Researcher: The target is an ABM domain-containing protein from Rhodospirillales, possibly just one domain of it, and the binder is a nanobody.

Target: MNLRALFDSCKPPYDRLEPFGCPPEFRRCIVSRFAIFVTVKLKPGTAEEFEPIILENATAAMRDEPECHEFHVMKNNEDPDTYHFFEVYSAPSSLDAHRETAHYKKFVSRTGDMVTEKHIQRVTMLNH

Starting design: EVQLVESGGGLVQAGGSLRLSCVASGIDIGNLRMAWYRQPPGNERDWVATIHRGSTNYADSVKGRFTVSRDNAKNTLYLQMNSLEPEDTATYYCWDDDGIIWGQGTLVTVSS

Modelled complex:
Amino acid sequence: MNLRALFDSCKPPYDRLEPFGCPPEFRRCIVSRFAIFVTVKLKPGTAEEFEPIILENATAAMRDEPECHEFHVMKNNEDPDTYHFFEVYSAPSSLDAHRETAHYKKFVSRTGDMVTEKHIQRVTMLNH
Amino acid sequence: EVQLVESGGGLVQAGGSLRLSCVASGIDIGNLRMAWYRQPPGNERDWVATIHRGSTNYADSVKGRFTVSRDNAKNTLYLQMNSLEPEDTATYYCWDDDGIIWGQGTLVTVSS
């Protein structure tokens, strides 16, 4: 049971009640997380090699990075050469930390010739 | 269209120095996380150095010998390579970590 991030900052400074049991300013403090949605397009013929490499990076991030909360790797059903990643972090600095890891740098090294396009959307999660 | 163009490679004797340049167009690199990677002949691409917001970091094999820098007015990333060794022989690539853009690379050959 790994709910520490969900509840470590869920204690309000005052014992106030709302319709949902949580003060408005307390909700805004607790529920914000930083996330990115990544789309990559691959050179034809590289998807089979690419997929285990990104899964290895995702697995290492979830195992070794306390501030990486989710890392989902998704295959586009309309284009077999397009992949999406949804990555959830505590803050933008947590993504910076992810990018300093050996597993991230290895992912970049091994996939450097496969990716033809990349787009990153940076978002604030409003629930989680 | 975003492009990264590396230059400054060549043949150099062991112990020598080279300065690589990476000129960016279509994107302002001033606040970006930029890096150098290298690919030795017949081997995988390896990370060399990163620069982000004035902070730099280096692979252990190049610390103290290589310096990454940028000139925002010229939109150019640099790699100063000193005390070159034969194991530094590789094609060197400039990398934009957000855009996942590589240049064509510049070949550095270090002879003993």

How does the nanobody sit?

Modeller: It lies against a helical stretch of the target and a nearby strand. The structures and outcomes here are computed, so they are plausible but untested by experiment. Numbering runs sequentially along each chain, without an antibody scheme.

The binder's Arg33 in CDR1 and Asn57 in CDR2 meet target Glu100. In CDR3, Asp97 and Asp98 pair with target arginines, while Ile100 rests on target Val115 and Lys118. The framework contributes too: Tyr37 and Trp102 join CDR3's Trp95 around target Val108, Trp47 lies against target Lys105, and Glu44 and Arg45 form salt bridges with target Lys106 and Asp113, respectively. This design is our initial reference.

Researcher: What happens with tryptophan in place of both Asp98 and Gly99 in the binder's CDR3?

Modeller: Asp98 forms salt bridges with target Arg99 and Arg122, and Gly99 grazes target Lys118. Computed binding drops sharply, with no reliable placement of the binder. Lost charge pairing or added bulk could be responsible.

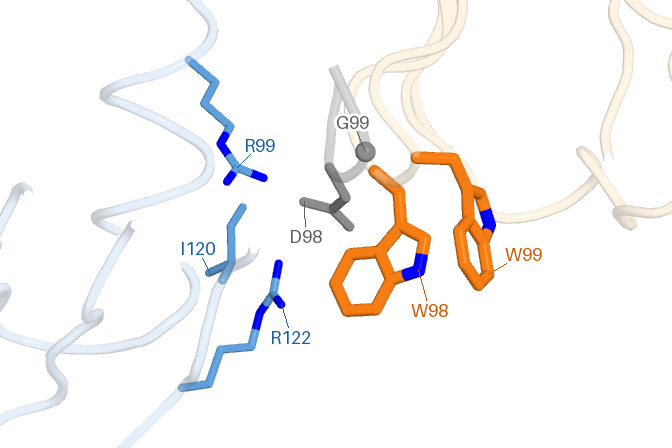
Tryptophan in place of Asp98 and Gly99 near target Arg99, Ile120 and Arg122, with old side chains gray, new ones orange and target residues blue. The close-ups each come from a single predicted structure, whose polar contacts are dashed; the text follows the consensus of the predictions, so the two can differ.

Researcher: And phenylalanine in place of both Arg33 and CDR2's His52?

Modeller: Arg33 lies against target Arg99 and Glu100, pairing with the glutamate's charge, while His52 just brushes target Asp96. This variant comes out far behind in the prediction. Its position is uncertain, so neither ring can be singled out.

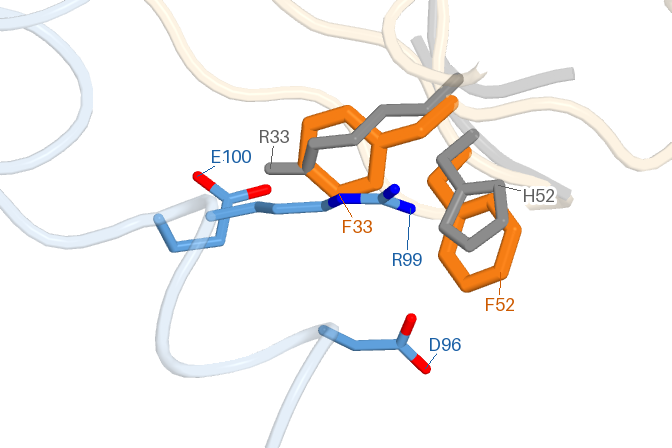
Phenylalanine in place of Arg33 and His52, by target Asp96, Arg99 and Glu100.

Researcher: What about glycine in place of Arg33, with phenylalanine in place of Asn57?

Modeller: Both original residues hold target Glu100, Asn57 through a hydrogen bond. The pair is predicted to diminish binding. Gly33 makes no lasting contact and Phe57 scarcely reaches the glutamate. The binder's Arg53 gains a salt bridge with target Asp96, which apparently cannot make up for releasing Glu100.

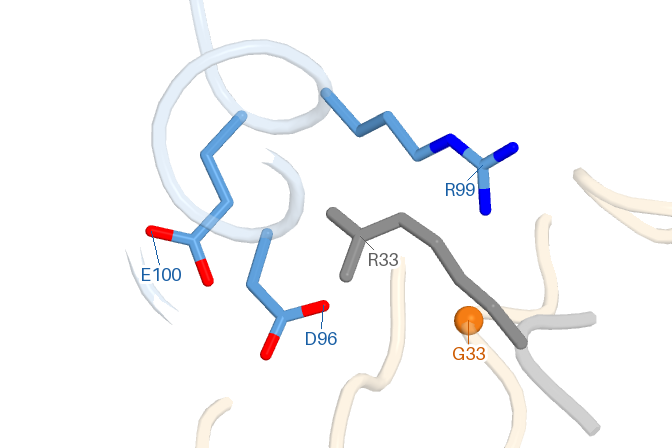
Glycine in place of Arg33, by target Asp96, Arg99 and Glu100.

Researcher: Suppose we put histidine in place of Arg33, valine in place of Asp97, lysine in place of Asp98 and phenylalanine in place of Ile100?

Modeller: The first three all carry salt bridges, Asp97's being with target Arg99, and Ile100 covers target Val115. The result is far inferior by the score, and the model cannot place it confidently. Removing both acids and putting a positive charge beside the target's arginines may contribute.

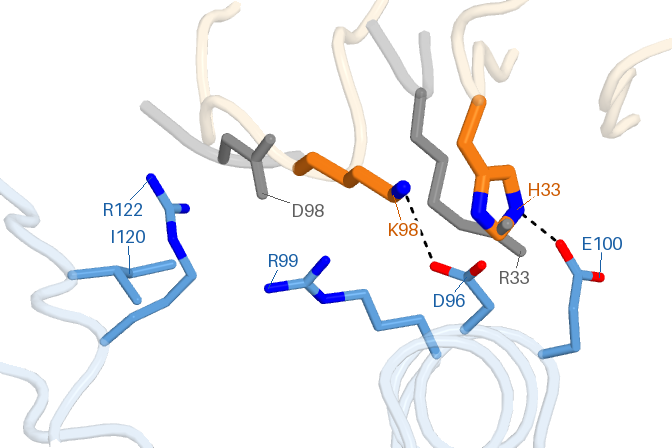
Histidine in place of Arg33 and lysine in place of Asp98, with target Asp96, Arg99, Glu100, Ile120 and Arg122.

Researcher: How about threonine in place of Asp28, isoleucine in place of Arg33, tyrosine in place of His52 and serine in place of Ile100?

Modeller: Asp28 in CDR1 has no regular partner. The others touch target Glu100, Asp96 and Val115, respectively, His52 only faintly. Together the edits are predicted to be very harmful. With no dependable structure, the cause stays open.

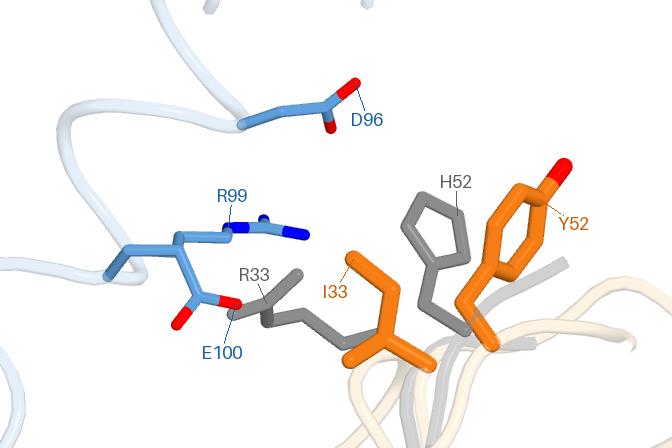
Isoleucine in place of Arg33 and tyrosine in place of His52, laid onto the earlier design's pose by target Asp96, Arg99 and Glu100.

Researcher: What does serine in place of Gly30 do alone?

Modeller: This CDR1 glycine has no persistent contact with the target. The edit is predicted to be harmless, and the reference stays. Serine finds no partner either, which probably explains the indifference.

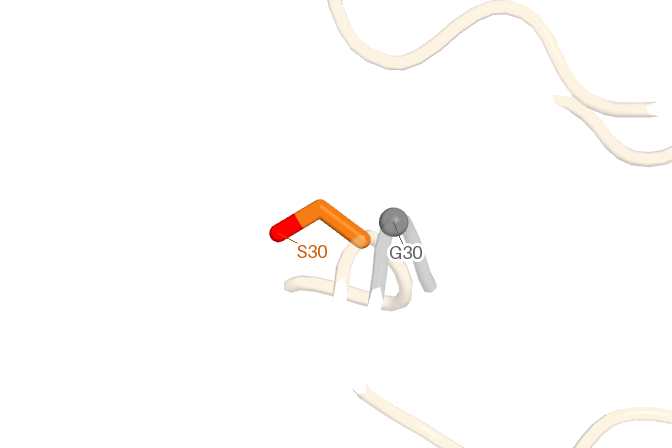
Serine in place of Gly30, with no target residue close enough to draw.

Researcher: And serine in place of Asp97, with arginine in place of Ile100?

Modeller: Besides pairing with target Arg99, Asp97 rests against target Tyr104 and hydrogen-bonds to it. Ile100 lies on target Val115 and Lys118. Computed binding goes down steeply, and no trustworthy arrangement emerges. Losing an acid while adding a base plausibly clashes with this positive patch.

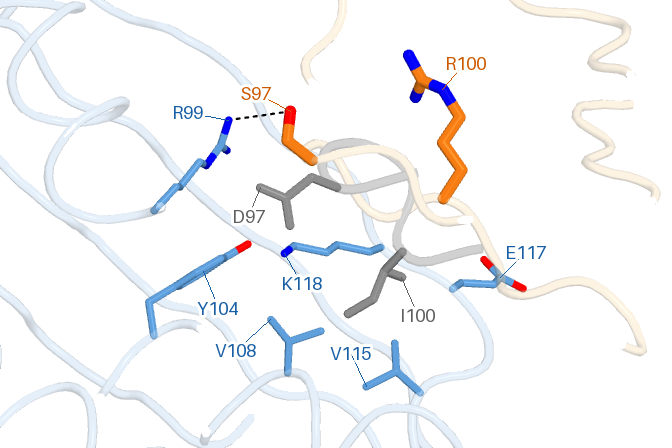
Serine in place of Asp97 and arginine in place of Ile100, among target Arg99, Tyr104, Val115 and Lys118.

Researcher: What of alanine in place of Arg33 and tyrosine in place of Asn57?

Modeller: These are again the binder's partners for target Glu100. The prediction puts the variant far behind, without a settled position. As with the glycine and phenylalanine pair, disturbing both sides of that glutamate seems costly.

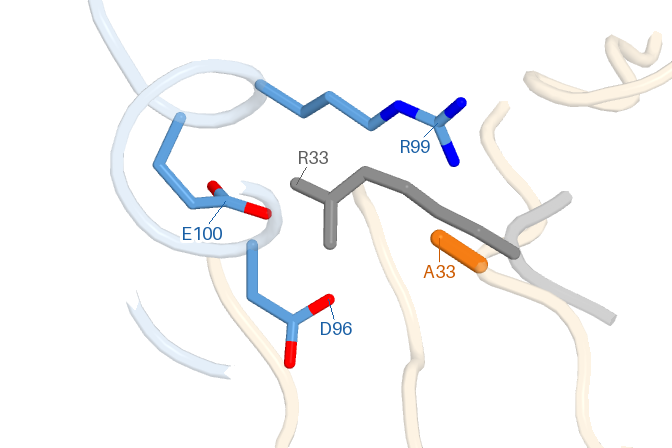
Alanine in place of Arg33, by target Asp96, Arg99 and Glu100.

Researcher: Take serine in place of both Arg33 and Gly99, asparagine in place of Asp98 and valine in place of Ile100. How does that fare?

Modeller: Arg33 and Asp98 supply salt bridges, while Gly99 and Ile100 adjoin target Lys118. The combination is inferior by the score. Neither serine holds a contact, Asn98 only skims target Lys118 and Ile120, and Val100 keeps Lys118 but loses Val115. The binder's His52 gains a hydrogen bond to target Asp96, but the lost contacts likely matter more.

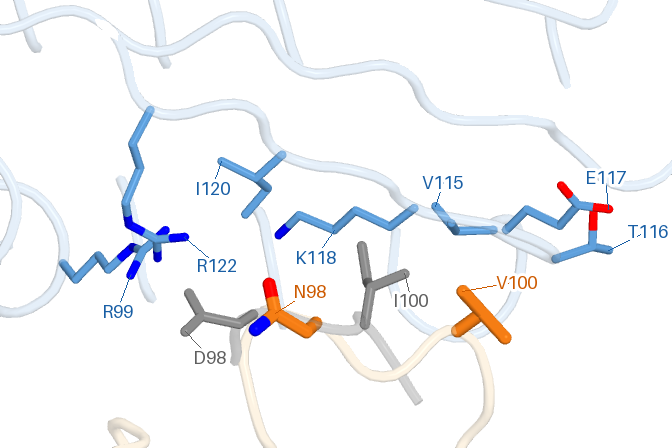
Asparagine in place of Asp98 and valine in place of Ile100, near target Arg99, Val115, Lys118, Ile120 and Arg122.

Researcher: What about histidine in place of Arg53, glycine in place of Asp97, lysine in place of Gly99 and proline in place of Ile100?

Modeller: Arg53 in CDR2 lightly touches target Asp96, and the other three face the region of target Tyr104, Val115 and Lys118. The edits are predicted to diminish binding greatly, leaving the placement unresolved. Glycine and proline could reshape CDR3, and Asp97's bonds cannot survive.

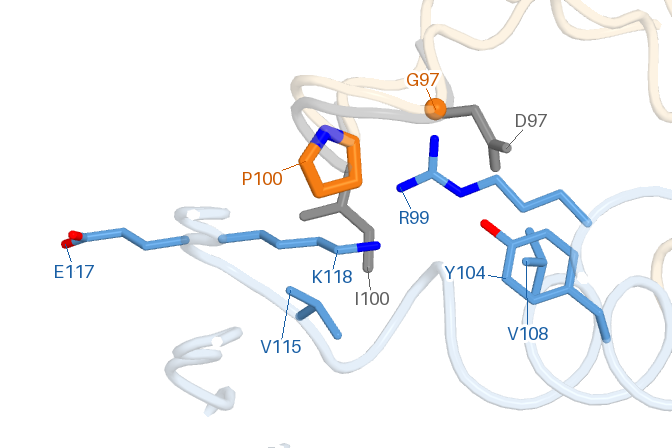
Glycine in place of Asp97 and proline in place of Ile100, among target Arg99, Tyr104, Val115 and Lys118.

Researcher: And just leucine in place of Gly99?

Modeller: The glycine is at the edge of target Lys118. Computed binding is essentially unchanged. Leucine makes no sustained contact, although the binder's Asp97 now packs against target Arg99. This position seems to have room for a side chain without needing one.

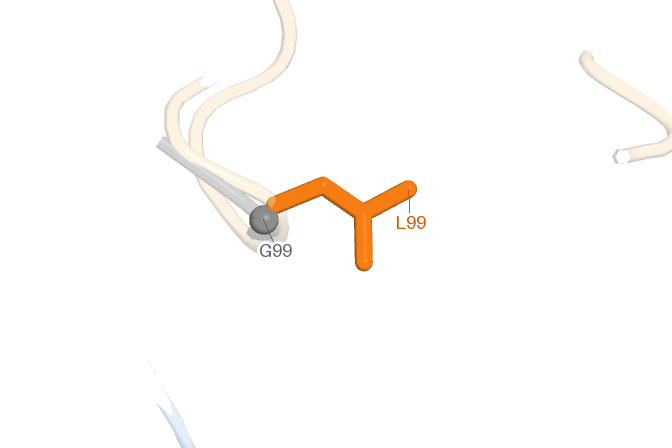
Leucine in place of Gly99, with no target residue near enough to show.

Researcher: Does glutamate in place of Asp98 matter?

Modeller: The aspartate bridges target Arg99 and Arg122. The variant comes out level in the prediction, so the starting design remains the reference. Glutamate keeps both salt bridges, suggesting that charge matters more here than exact length.

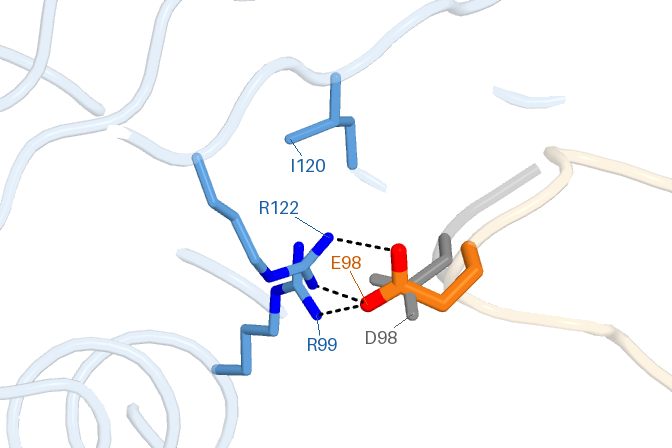
Glutamate in place of Asp98, by target Arg99, Ile120 and Arg122.

Researcher: What about serine in place of Gly30 together with valine in place of Ile100?

Modeller: Gly30 is free of the target, and Ile100 sits on target Val115 and Lys118. This pair is predicted to boost binding and becomes the reference. Ser30 still has no partner, and Val100 touches the same residues as isoleucine. Since Ser30 alone was neutral, the smaller valine probably helps, though the contacts do not show why.

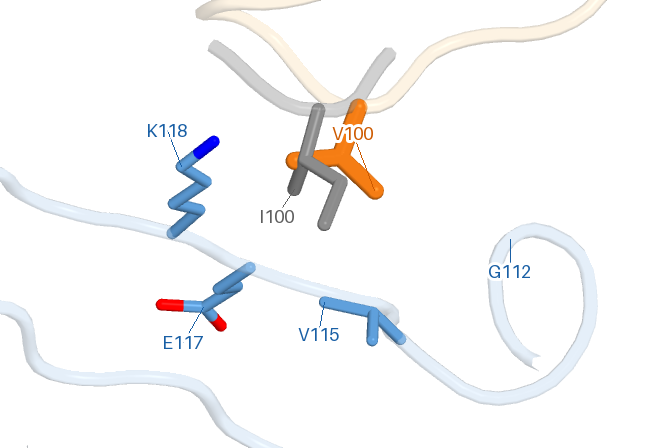
Valine in place of Ile100, near target Gly112, Val115, Glu117 and Lys118.

Researcher: On that reference, what does phenylalanine in place of Arg33 do?

Modeller: The arginine now lies against target Arg99 and keeps its salt bridge with target Glu100. Computed binding goes up, and the edit is carried forward. The ring packs against both residues, and the binder's Thr50 also settles against Glu100. A flat, neutral surface may suit their long side chains, without bringing a positive charge near Arg99. The earlier loss with Phe33 may therefore reflect Phe52 or the different background.

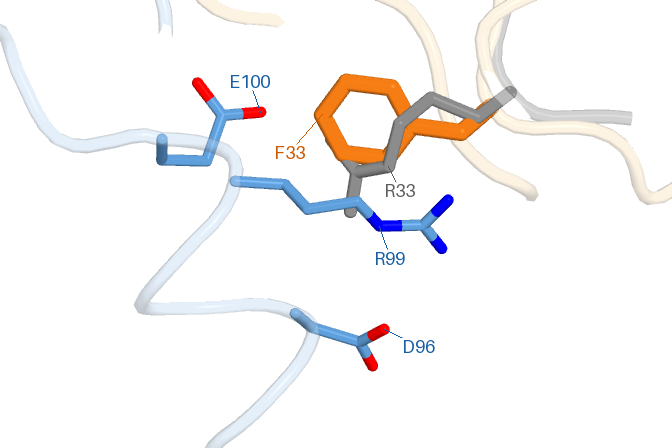
Phenylalanine in place of Arg33, by target Asp96, Arg99 and Glu100.

Researcher: And alanine in place of Phe33, with tyrosine in place of Asp97?

Modeller: Phe33 covers target Arg99 and Glu100. In this reference, Asp97 pairs with target Arg99 and Lys118 and hydrogen-bonds to target Tyr104. The variant is predicted to be harmful. Ala33 falls out of contact, while Tyr97 packs against Arg99 and Tyr104 and keeps a backbone hydrogen bond to Lys118, but loses the other polar links. Either loss could outweigh some extra packing nearby.

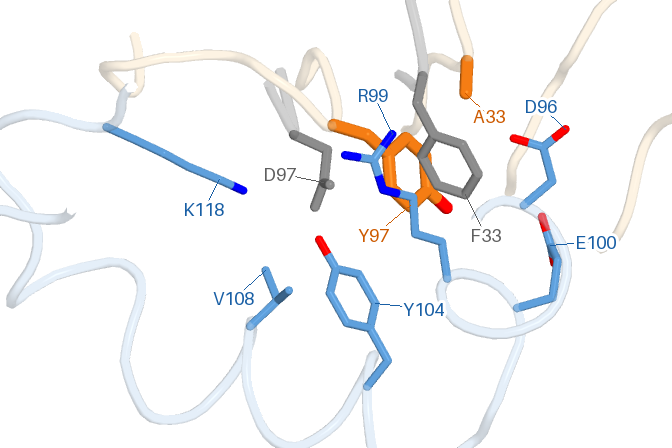
Tyrosine in place of Asp97 and alanine in place of Phe33, with target Arg99, Glu100, Tyr104 and Lys118.

Researcher: Consider lysine in place of His52, glycine in place of Arg53, valine in place of Ser55 and serine in place of Val100. What happens?

Modeller: In CDR2, His52 hardly reaches target Asp96 and Arg99, and Arg53 and Ser55 have no stable partners. Val100 rests on target Val115 and Lys118. This variant comes out far ahead in the prediction and becomes the reference.

Lys52 forms a salt bridge with target Asp96, Gly53 and Val55 stay unengaged, and Ser100 retains only Lys118. Elsewhere, Phe33 extends onto Asp96, Thr50 hydrogen-bonds to target Glu100, and Trp95 meets target Tyr104. The new charge pair is an attractive explanation, but no variant isolates it.

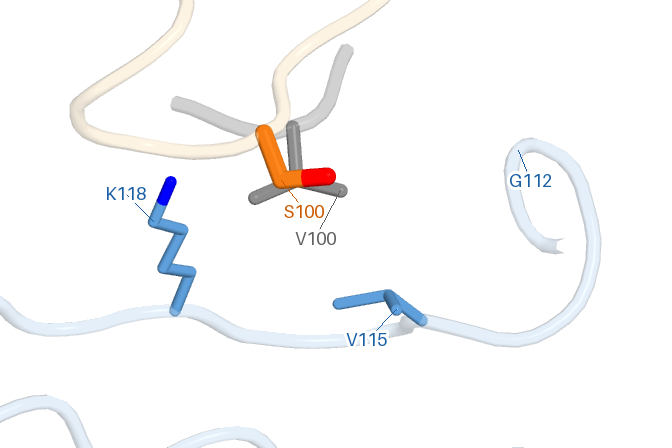
Serine in place of Val100, near target Gly112, Val115 and Lys118.

Researcher: What about threonine in place of Asp97 alone?

Modeller: The aspartate still links target Arg99, Tyr104 and Lys118. Computed binding goes down. Threonine preserves the packing and the backbone hydrogen bond to Lys118, but gives up the salt bridges and the hydrogen bond to Tyr104. That points to the carboxylate itself as the valuable feature.

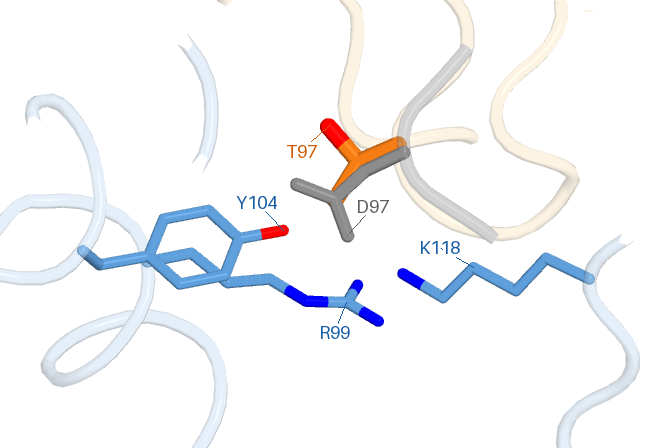
Threonine in place of Asp97, by target Arg99, Tyr104 and Lys118.

Researcher: And lysine in place of Phe33?

Modeller: The ring spans target Asp96, Arg99 and Glu100. The edit is far inferior by the score. Lysine forms a salt bridge with Glu100, lies against Arg99 and hydrogen-bonds to its backbone. However, the Asp96 contact disappears, and the binder's Thr50 and Asn57 lose their hydrogen bonds to Glu100. The new charge pair apparently disrupts a more useful network.

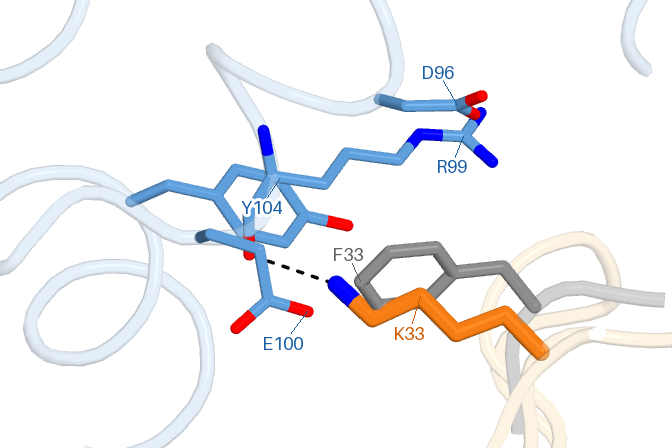
Lysine in place of Phe33, by target Asp96, Arg99, Glu100 and Tyr104.

Researcher: What about valine in place of Thr50, with phenylalanine in place of Ser100?

Modeller: Thr50 in CDR2 touches and hydrogen-bonds to target Glu100, and Ser100 leans on target Lys118. The pair is predicted to diminish binding. Val50 keeps the packing but has no hydroxyl to offer, while Phe100 spreads over target Thr111, Gly112, Val115 and Lys118. The lost bond or the bulk could be responsible, and the broader contact does not rescue the variant.

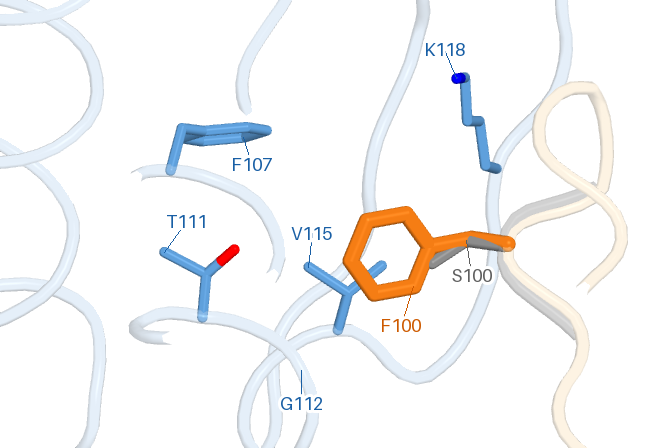
Phenylalanine in place of Ser100, among target Phe107, Thr111, Gly112, Val115 and Lys118.

Researcher: Which design is best overall, and what does this target want?

Modeller: The present reference, carrying Ser30, Phe33, Lys52, Gly53, Val55 and Ser100, is far ahead of the start in the prediction, with a confidently modelled interface.

Final design: EVQLVESGGGLVQAGGSLRLSCVASGIDISNLFMAWYRQPPGNERDWVATIKGGVTNYADSVKGRFTVSRDNAKNTLYLQMNSLEPEDTATYYCWDDDGSIWGQGTLVTVSS

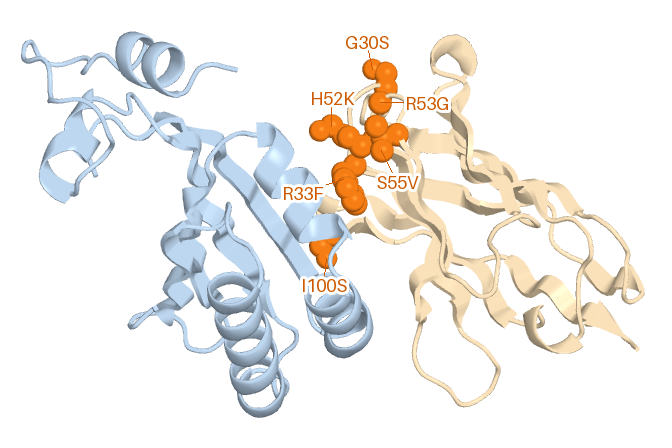
The whole final complex, with the target pale blue, the binder pale orange and side chains that differ from the start as orange spheres.

Modeller: The predictions favor acids at binder positions 97 and 98, facing target Arg99, Lys118 and Arg122. Aspartate suits 97, and either acid appears to serve at 98. Around target Asp96 and Glu100, they favor phenylalanine at binder position 33, hydrogen-bond donors at 50 and 57, and probably lysine at 52. A small residue seems to suit binder position 100, though that evidence comes from combined edits.

The binder's Tyr37, Trp95 and Trp102 around target Val108, Trp47 on target Lys105 and Arg45 on target Asp113 also carry the modelled interface, although no variant tests them. The predictions argue against removing the CDR3 acids, putting lysine or a tiny side chain at position 33, or giving up the hydrogen bonds to target Glu100 for extra contact elsewhere.